# Nanobody substitutions against a MaoC-like domain-containing protein

The target is a MaoC-like domain-containing protein.

Target sequence: MIEQKVLFREEQIAAYARASGDMNPIHLDAKFAQSVGLPGLIAHGMLQMSMAAIVAAKAAGGAKRLRKLSVRFAGMVEPGDTVTFTADEVAEGKLQIKAVNQHGDVIIGKGAAEFVTGRGA

Starting nanobody, numbered sequentially rather than by an antibody scheme: EVQLVESGGGLVQPGGSLRLSCAASGRTSNIFSMAWYRQAPGKGRELVAGIFLFGIIDYADSVKGRFTISRDNAKNTLYLQMNSLRPEDTAVYYCAAEVYELNPETYELTPLDEYWGQGTLVTVSS

Folding the sequences together gives this model.
């Protein structure tokens, strides 16, 4: 099992928005996010998927070995949250990916990755 | 379809430097990974360095600290700066690109295809 803890800061979310071009105000403006029914501003799904990829690459023994990645979000991430991403090999070349915040809330409940095993990678 | 063209190879003395370039053209918008591989005569092809999914950078242990990979997104060009070259770095260096399909609604990333350049020869010799 490979584990990585990530503190999501508002500044990092804003930097991702600029770098990715996803400037949706639900990621940048807490009042706007609340006006559309969210608890406040939230981290991008793609930012979180990138962190799942990092933990998956570690578990696979290198990023070159990753072949598939999927995540399914069960919760939202807000600035100030610390999220623990885990990758666990459940079969040869297959990873289960999960993410849980500091309160035990499930953020990613059904994540999966596949990687190339052996020297043929 | 993607085409990859390597350049920058040549003959260099041990301890010298070279900079390899790999220009990508065609349908480059869905390239998610680009990497340098090398193949010495009579040997298998091995990863040298790559920029992989979500910008994850990885180096072979044998080149860490000596080689630096970078990418110029505006030019769709991958670079390999090779310093402190050794005779064992002698090989044909190949650029590879991996194309993925991303479904942003379901957060699924699936490989589609893999492209290779024709290679550029690096010879490190006195």
């Amino acid at each position: 099992m490979i584990e990585q803890k990530v503190l999501f800061r508002e500044e990092q979310i804003a930097a991702y928005a600029r770098a990715s071009g996803d400037m949706n105000p639900i990621h940048l403006d807490a009042k706007f996010a609340q006006s559309v029914g969210l608890p406040g501003l939230i981290a991008h799904g793609m930012l979180q998927m990138s962190m799942a990829a990092i933990v998956a690459a570690k578990a696979a023994g290198g990023a070159k070995r990753l072949r598939k990645l999927s995540v399914r979000f069960a919760g939202m991430v807000e600035p100030g949250d610390t999220v623990t991403f885990t990758a666990d090999e459940v079969a040869e070349g297959k990873l289960q990916i999960k993410a849980v915040n500091q309160h035990g809330d499930v953020i990613i409940g059904k994540g999966a990755a596949e990687f190339v095993t052996g020297r043929g990678a | 379809e993607v085409q990859l063209v390597e350049s920058g190879g040549g003959l260099v003395q041990p301890g010298g430097s070279l900079r390899l370039s790999c220009a990508a053209s065609g349908r480059t918008s869905n390239i998610f990974s680009m990497a340098w591989y090398r193949q010495a005569p009579g040997k298998g092809r091995e990863l040298v360095a790559g920029i992989f999914l979500f910008g994850i950078i990885d180096y072979a242990d044998s080149v860490k600290g000596r080689f630096t990979i970078s990418r110029d997104n505006a030019k769709n060009t991958l670079y390999l700066q090779m310093n402190s070259l050794r005779p064992e770095d002698t090989a044909v260096y190949y650029c590879a690109a991996e194309v993925y399909e991303l479904n942003p609604e379901t957060y699924e990333l699936t490989p589609l295809d893999e492209y290779w350049g024709q290679g550029t020869l690096v010879t490190v010799s006195s």

Every structure and outcome here reflects a computed view of the interface, not a laboratory measurement.

## Y107K

What happens when Tyr107, in the binder's CDR3 loop, becomes lysine?

The design is a poorer predicted binder than the starting nanobody. Tyr107 lies against the target's Gly45, Met46, Met49, Val71 and Phe73, a largely nonpolar patch spanning a helix and a strand, and forms a backbone hydrogen bond with Val71. The lysine design cannot be placed reliably, so its contacts are unknown, but a flexible, charged side chain probably suits this patch less well.

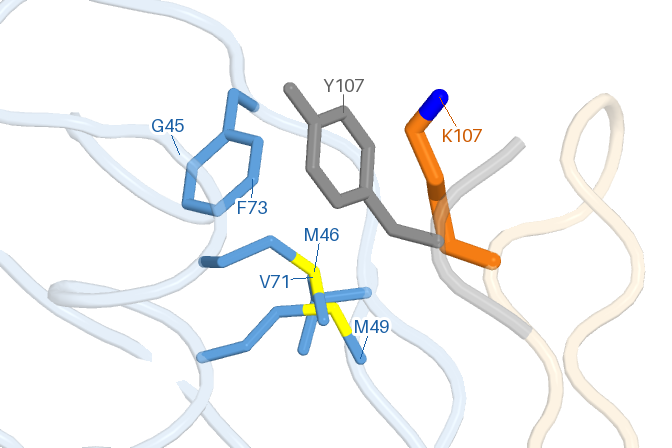
Y107K is shown with the old side chain in gray, the new one in orange, and target Gly45, Met46, Met49, Val71 and Phe73 in blue. The close-ups each come from a single predicted structure, whose polar contacts are dashed; the discussion ignores those that don't recur across predictions.

## L102V

How does the design fare with valine in place of CDR3's Leu102?

It is a poorer predicted binder, so the start remains the best design so far. Leu102 rests on the target's Met46. The shorter valine may not reach that methionine, though there is no dependable model of this complex to confirm it.

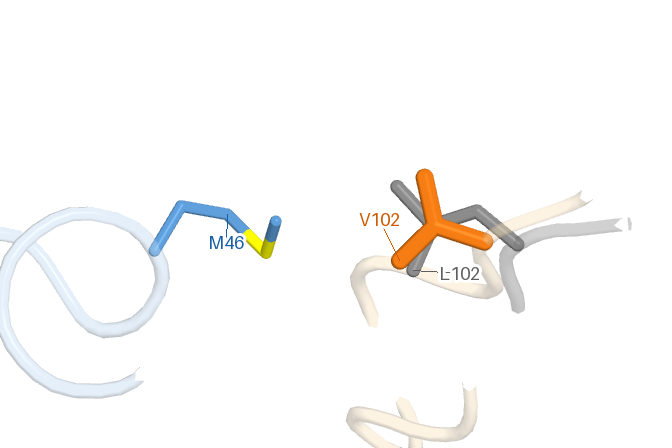
L102V is shown beside target Met46.

## P104E

What follows from replacing Pro104 in CDR3 with glutamate?

The result is a much better predicted binder, and P104E is carried forward. Pro104 has no lasting contact with the target, and Glu104 only grazes its Met46, while the binder's Leu102 gains contact with target Met49. These small changes hardly explain so large an effect. Removing proline's backbone constraint may let the loop settle more favorably.

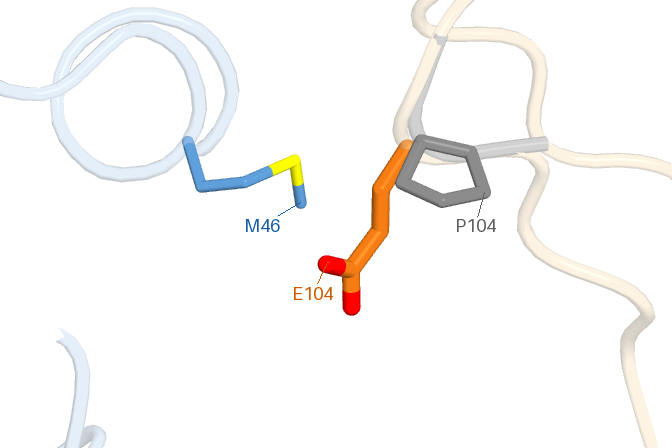
P104E appears with target Met46.

## P111K

How does lysine compare with proline at CDR3 position 111?

It gives a better predicted binder, and P111K joins P104E in the best design so far. Like the proline, Lys111 leans on the target's Arg67, but it also forms a backbone-to-backbone hydrogen bond with it. Proline lacks an amide hydrogen, so replacing it plausibly improves pairing with this target strand. That appears to outweigh bringing positive charges together and loosening the contact between binder Glu108 and target Ser70.

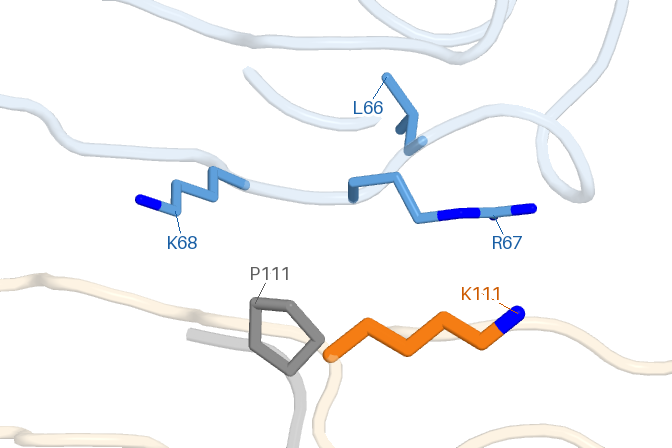
P111K is drawn with target Leu66, Arg67 and Lys68.

## Y107V

What is the effect of valine in place of the binder's Tyr107?

This design is a much poorer predicted binder than the best so far. Val107 keeps the backbone hydrogen bond to target Val71 and still touches Met49 and Val71, but loses Gly45, Met46 and Phe73. Nearby, binder Glu108 gains a salt bridge with target Lys68 and contact with Ser70, while binder Thr110 loses its contact with Lys68. A nonpolar side chain is apparently not enough if it cannot span the patch.

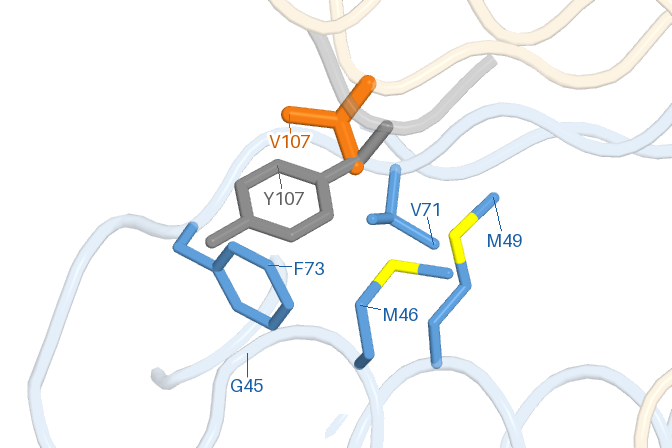
Y107V is shown among target Gly45, Met46, Met49, Val71 and Phe73.

## L53F

What happens when Leu53, in the binder's CDR2, becomes phenylalanine?

Predicted binding is about the same, and leucine stays. Phe53 preserves the contact with target Leu66 and also reaches target Ala53. Elsewhere, binder Asp58 gains a hydrogen bond to the backbone of target Ala63, and binder Glu104 settles against target Met46. Added contacts do not necessarily improve a design.

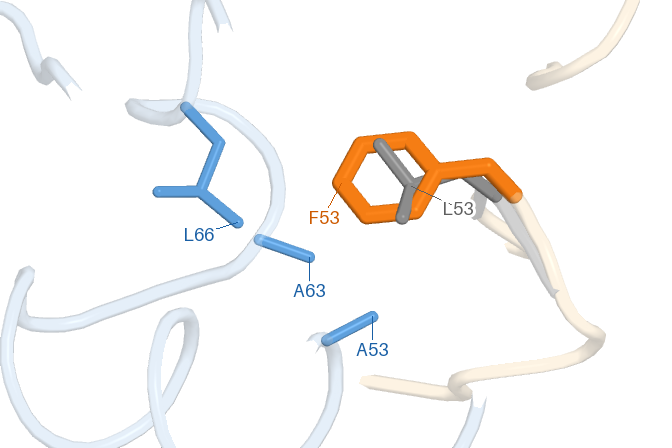
The binder's L53F appears with target Ala53, Ala63 and Leu66.

## T110V

How does the design respond to valine in place of CDR3's Thr110?

It is a comparable predicted binder, and the substitution is not kept. Both of these similarly shaped residues lie against target Lys68, suggesting that threonine's hydroxyl matters little. Binder Glu104 closes on target Met46 and binder Lys111 no longer holds its charge near target Arg67, with no clear net effect.

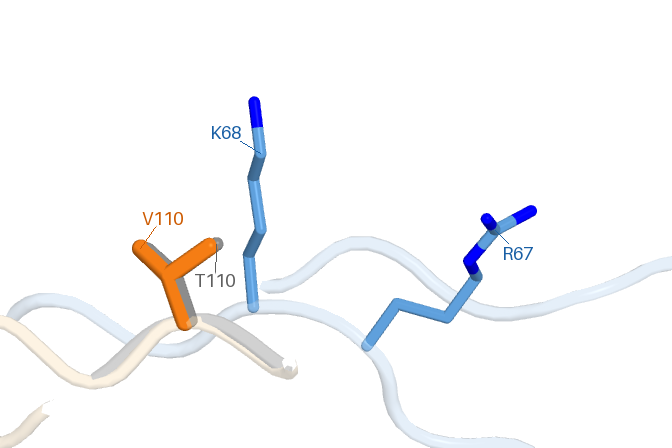
T110V is drawn beside target Arg67 and Lys68.

## Y107F

What does exchanging the binder's Tyr107 for phenylalanine do?

It leaves predicted binding essentially unchanged, so tyrosine remains. Phe107 covers the same target residues, Gly45, Met46, Met49, Val71 and Phe73, and retains the backbone hydrogen bond to Val71. Since only the hydroxyl is removed, the aromatic ring seems to be the useful part of the side chain.

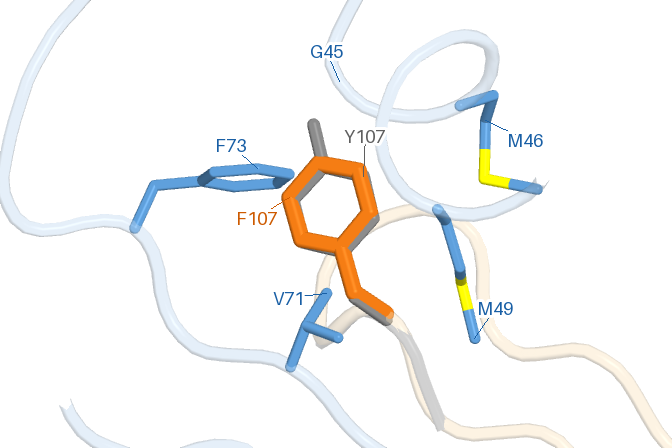
Y107F is shown with target Gly45, Met46, Met49, Val71 and Phe73.

## Y107N

How does asparagine fare at binder position 107?

It makes a much poorer predicted binder and is dropped. Of the target patch that tyrosine covers, Asn107 holds only Val71, with the backbone hydrogen bond intact. As with valine, binder Glu108 gains Ser70 and a salt bridge to Lys68 on the target, and binder Thr110 leaves Lys68. Neither the backbone bond nor the salt bridge appears to make up for the missing ring.

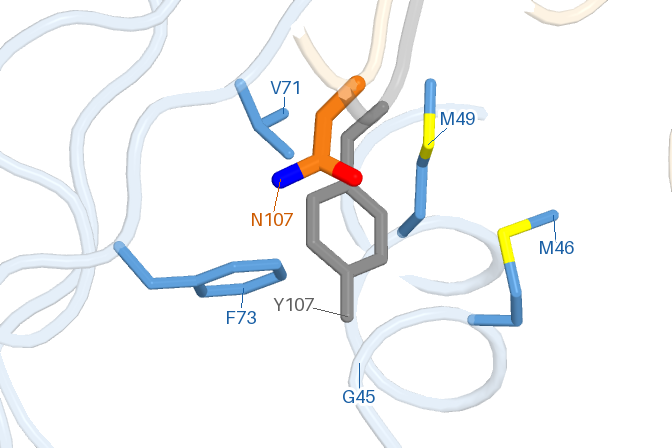
Y107N appears among target Gly45, Met46, Met49, Val71 and Phe73.

## F54L

What comes of changing Phe54 in the binder's CDR2 to leucine?

The design is a far poorer predicted binder, so Phe54 stays. Its ring lies along a target helix, touching Met46, Met49, Ser50 and Ala53, whereas Leu54 reaches only Met49 and Ser50. Both side chains are hydrophobic, so the difference probably lies in the ring's broader reach across neighboring helical turns.

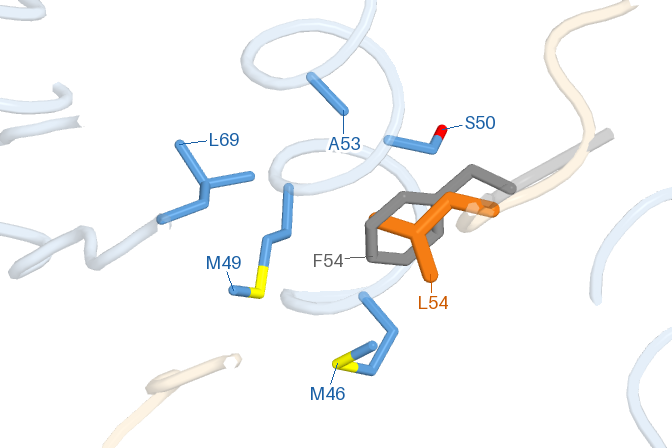
The binder's F54L is drawn with target Met46, Met49, Ser50, Ala53 and Leu69.

## Y100W

What happens when tryptophan replaces Tyr100 in CDR3?

The design is a better predicted binder, and Y100W is carried forward with P104E and P111K. Tyr100 makes a hydrogen bond to the backbone of target Leu66. Trp100 gives that up and instead lies against Leu66 and Arg67, while binder Asp58 gains a hydrogen bond to the backbone of target Ala63. The larger ring's packing may be worth more here than tyrosine's polar contact.

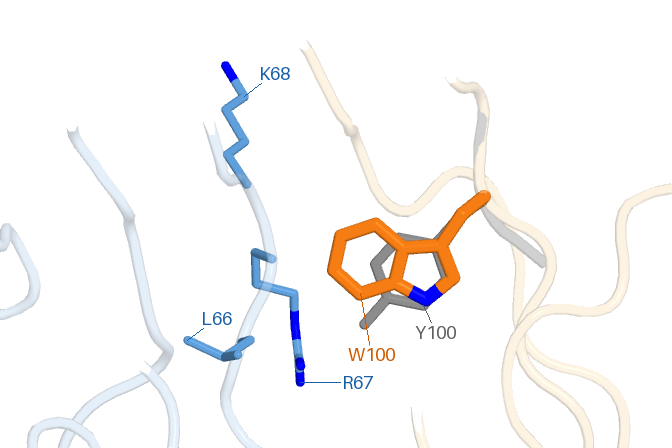
Y100W is shown beside target Leu66, Arg67 and Lys68.

## F52K

How does lysine compare with phenylalanine at CDR2 position 52?

It yields a much poorer predicted binder and is not kept. Phe52 rests on the target's Ala63 and Lys64, but Lys52 retains only Ala63. Other binder residues lose contacts too: Leu47 with target Lys64, Ile56 with target Ala53, and Asp58 with the Ala63 backbone. Trading a ring for a positive charge near Lys64 likely unsettles this side of the interface.

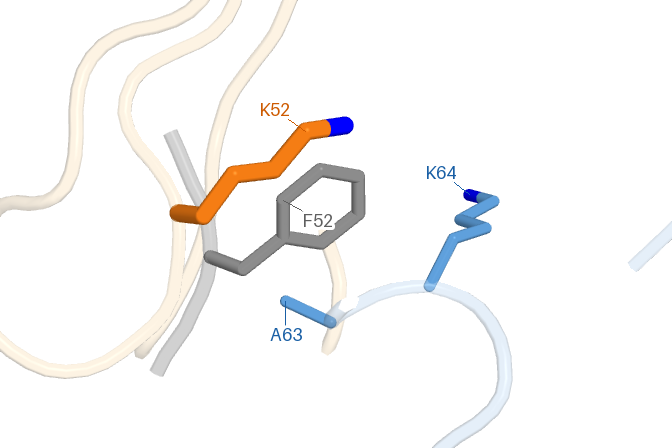
F52K appears with target Ala63 and Lys64.

## T110V again

What does valine at binder position 110 do in the current best design?

Once more it gives a similar predicted binder, and Thr110 stays. Either residue touches target Lys68, and no other contact changes. The hydroxyl seems dispensable in this background too.

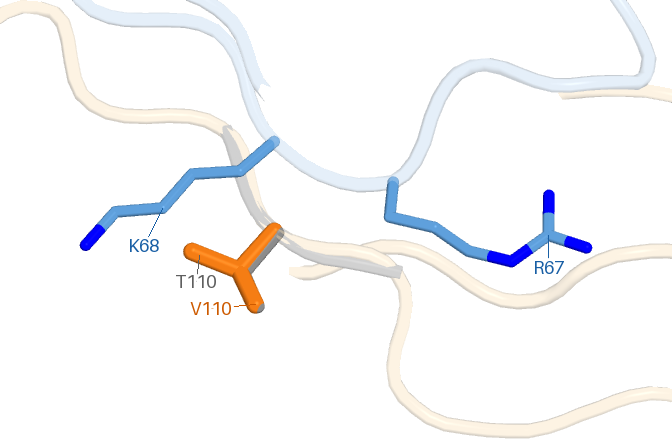
T110V is shown with target Arg67 and Lys68.

## E108V

What follows from turning CDR3's Glu108 into valine?

Predicted binding holds about level, and the substitution is not adopted. Glu108 only brushes the target's Met49, Leu69 and Ser70. Val108 skims those and Lys68, while binder Thr110 loses its contact with Lys68. Such light contact may explain why both a charged and a nonpolar residue are tolerated.

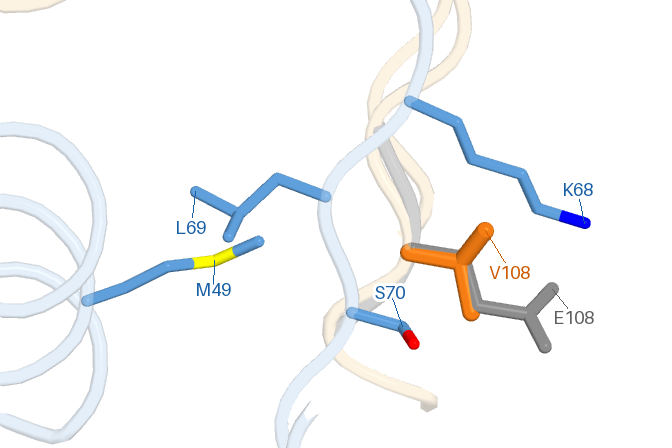
E108V is drawn with target Met49, Lys68, Leu69 and Ser70.

## D58R

What is the effect of arginine in place of Asp58 in CDR2?

The result is a much poorer predicted binder, so aspartate remains. The hydrogen bond to the backbone of target Ala63 disappears, and Arg58 finds no stable partner on the target. Binder Leu47 and Phe52 lose target Lys64, and binder Ile56 loses target Ala53.

Lys64 instead forms a salt bridge with binder Glu114 and sits near the like charge of binder Lys111, while binder Leu109 gains target Met49. The long, positive arginine appears to push the interface into a less favorable arrangement.

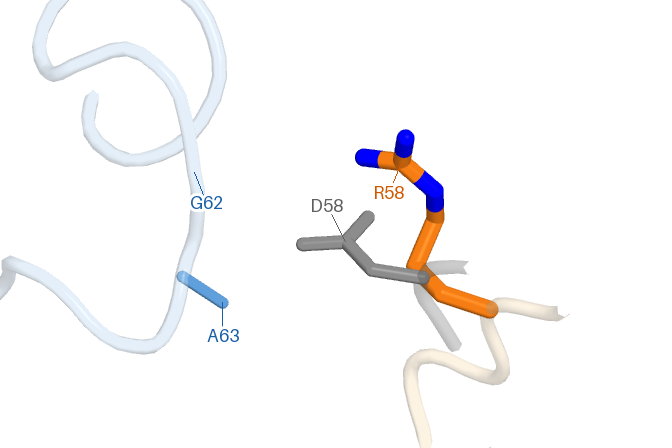
D58R appears beside target Gly62 and Ala63.

## Y107G

How does the design fare with glycine in place of the binder's Tyr107?

It is a far poorer predicted binder than the best design so far. Gly107 makes only faint contact with target Met49, Leu69, Ser70 and Val71, losing both tyrosine's packing and the backbone hydrogen bond, although binder Glu108 gains target Ser70. Glycine presumably leaves the nonpolar patch uncovered and may also loosen the loop.

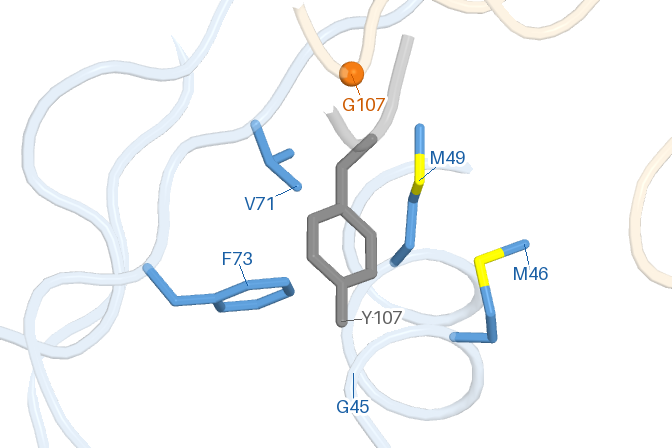
Y107G is shown with target Gly45, Met46, Met49, Val71 and Phe73.

## What the target wants from a binder

The best design overall combines Y100W, P104E and P111K. It is a much better predicted binder than the start, and its interface is modelled with confidence.

Final sequence: EVQLVESGGGLVQPGGSLRLSCAASGRTSNIFSMAWYRQAPGKGRELVAGIFLFGIIDYADSVKGRFTISRDNAKNTLYLQMNSLRPEDTAVYYCAAEVWELNEETYELTKLDEYWGQGTLVTVSS

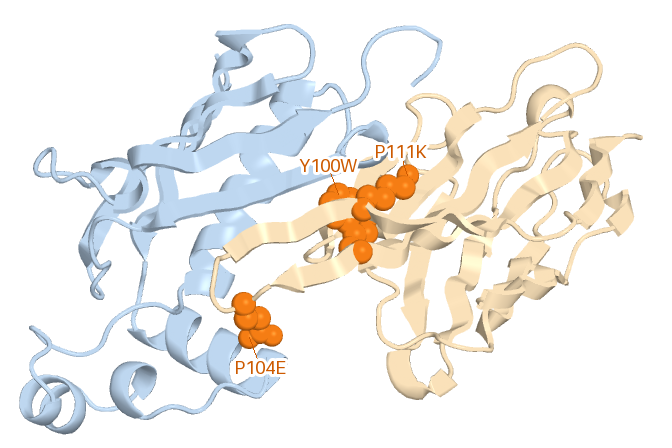
The whole final complex is shown with the target in pale blue, the binder in pale orange, and side chains that differ from the start as orange spheres.

The predictions favor aromatic rings at the main packing sites. Binder position 107 takes tyrosine or phenylalanine to cover the target's Gly45, Met46, Met49, Val71 and Phe73. Binder Phe54 spans the target helix from Met46 to Ala53, Phe52 lies on target Ala63 and Lys64, and Trp100 is preferred to tyrosine against target Leu66 and Arg67.

Around those rings, the predictions favor binder Leu102 on target Met46 and binder Asp58 bonded to the backbone of target Ala63. CDR3 positions 107, 109 and 111 pair through their backbones with target Val71, Leu69 and Arg67. Glutamate at 104 and lysine at 111 both do better than proline, possibly owing more to the backbone than to their charges.

The changes to avoid, according to the predictions, are nonaromatic residues at binder positions 52, 54 and 107, valine at 102, and positive charge at 52 or 58. Binder positions 53, 108 and 110 tolerate the substitutions tried but show no predicted gain from them.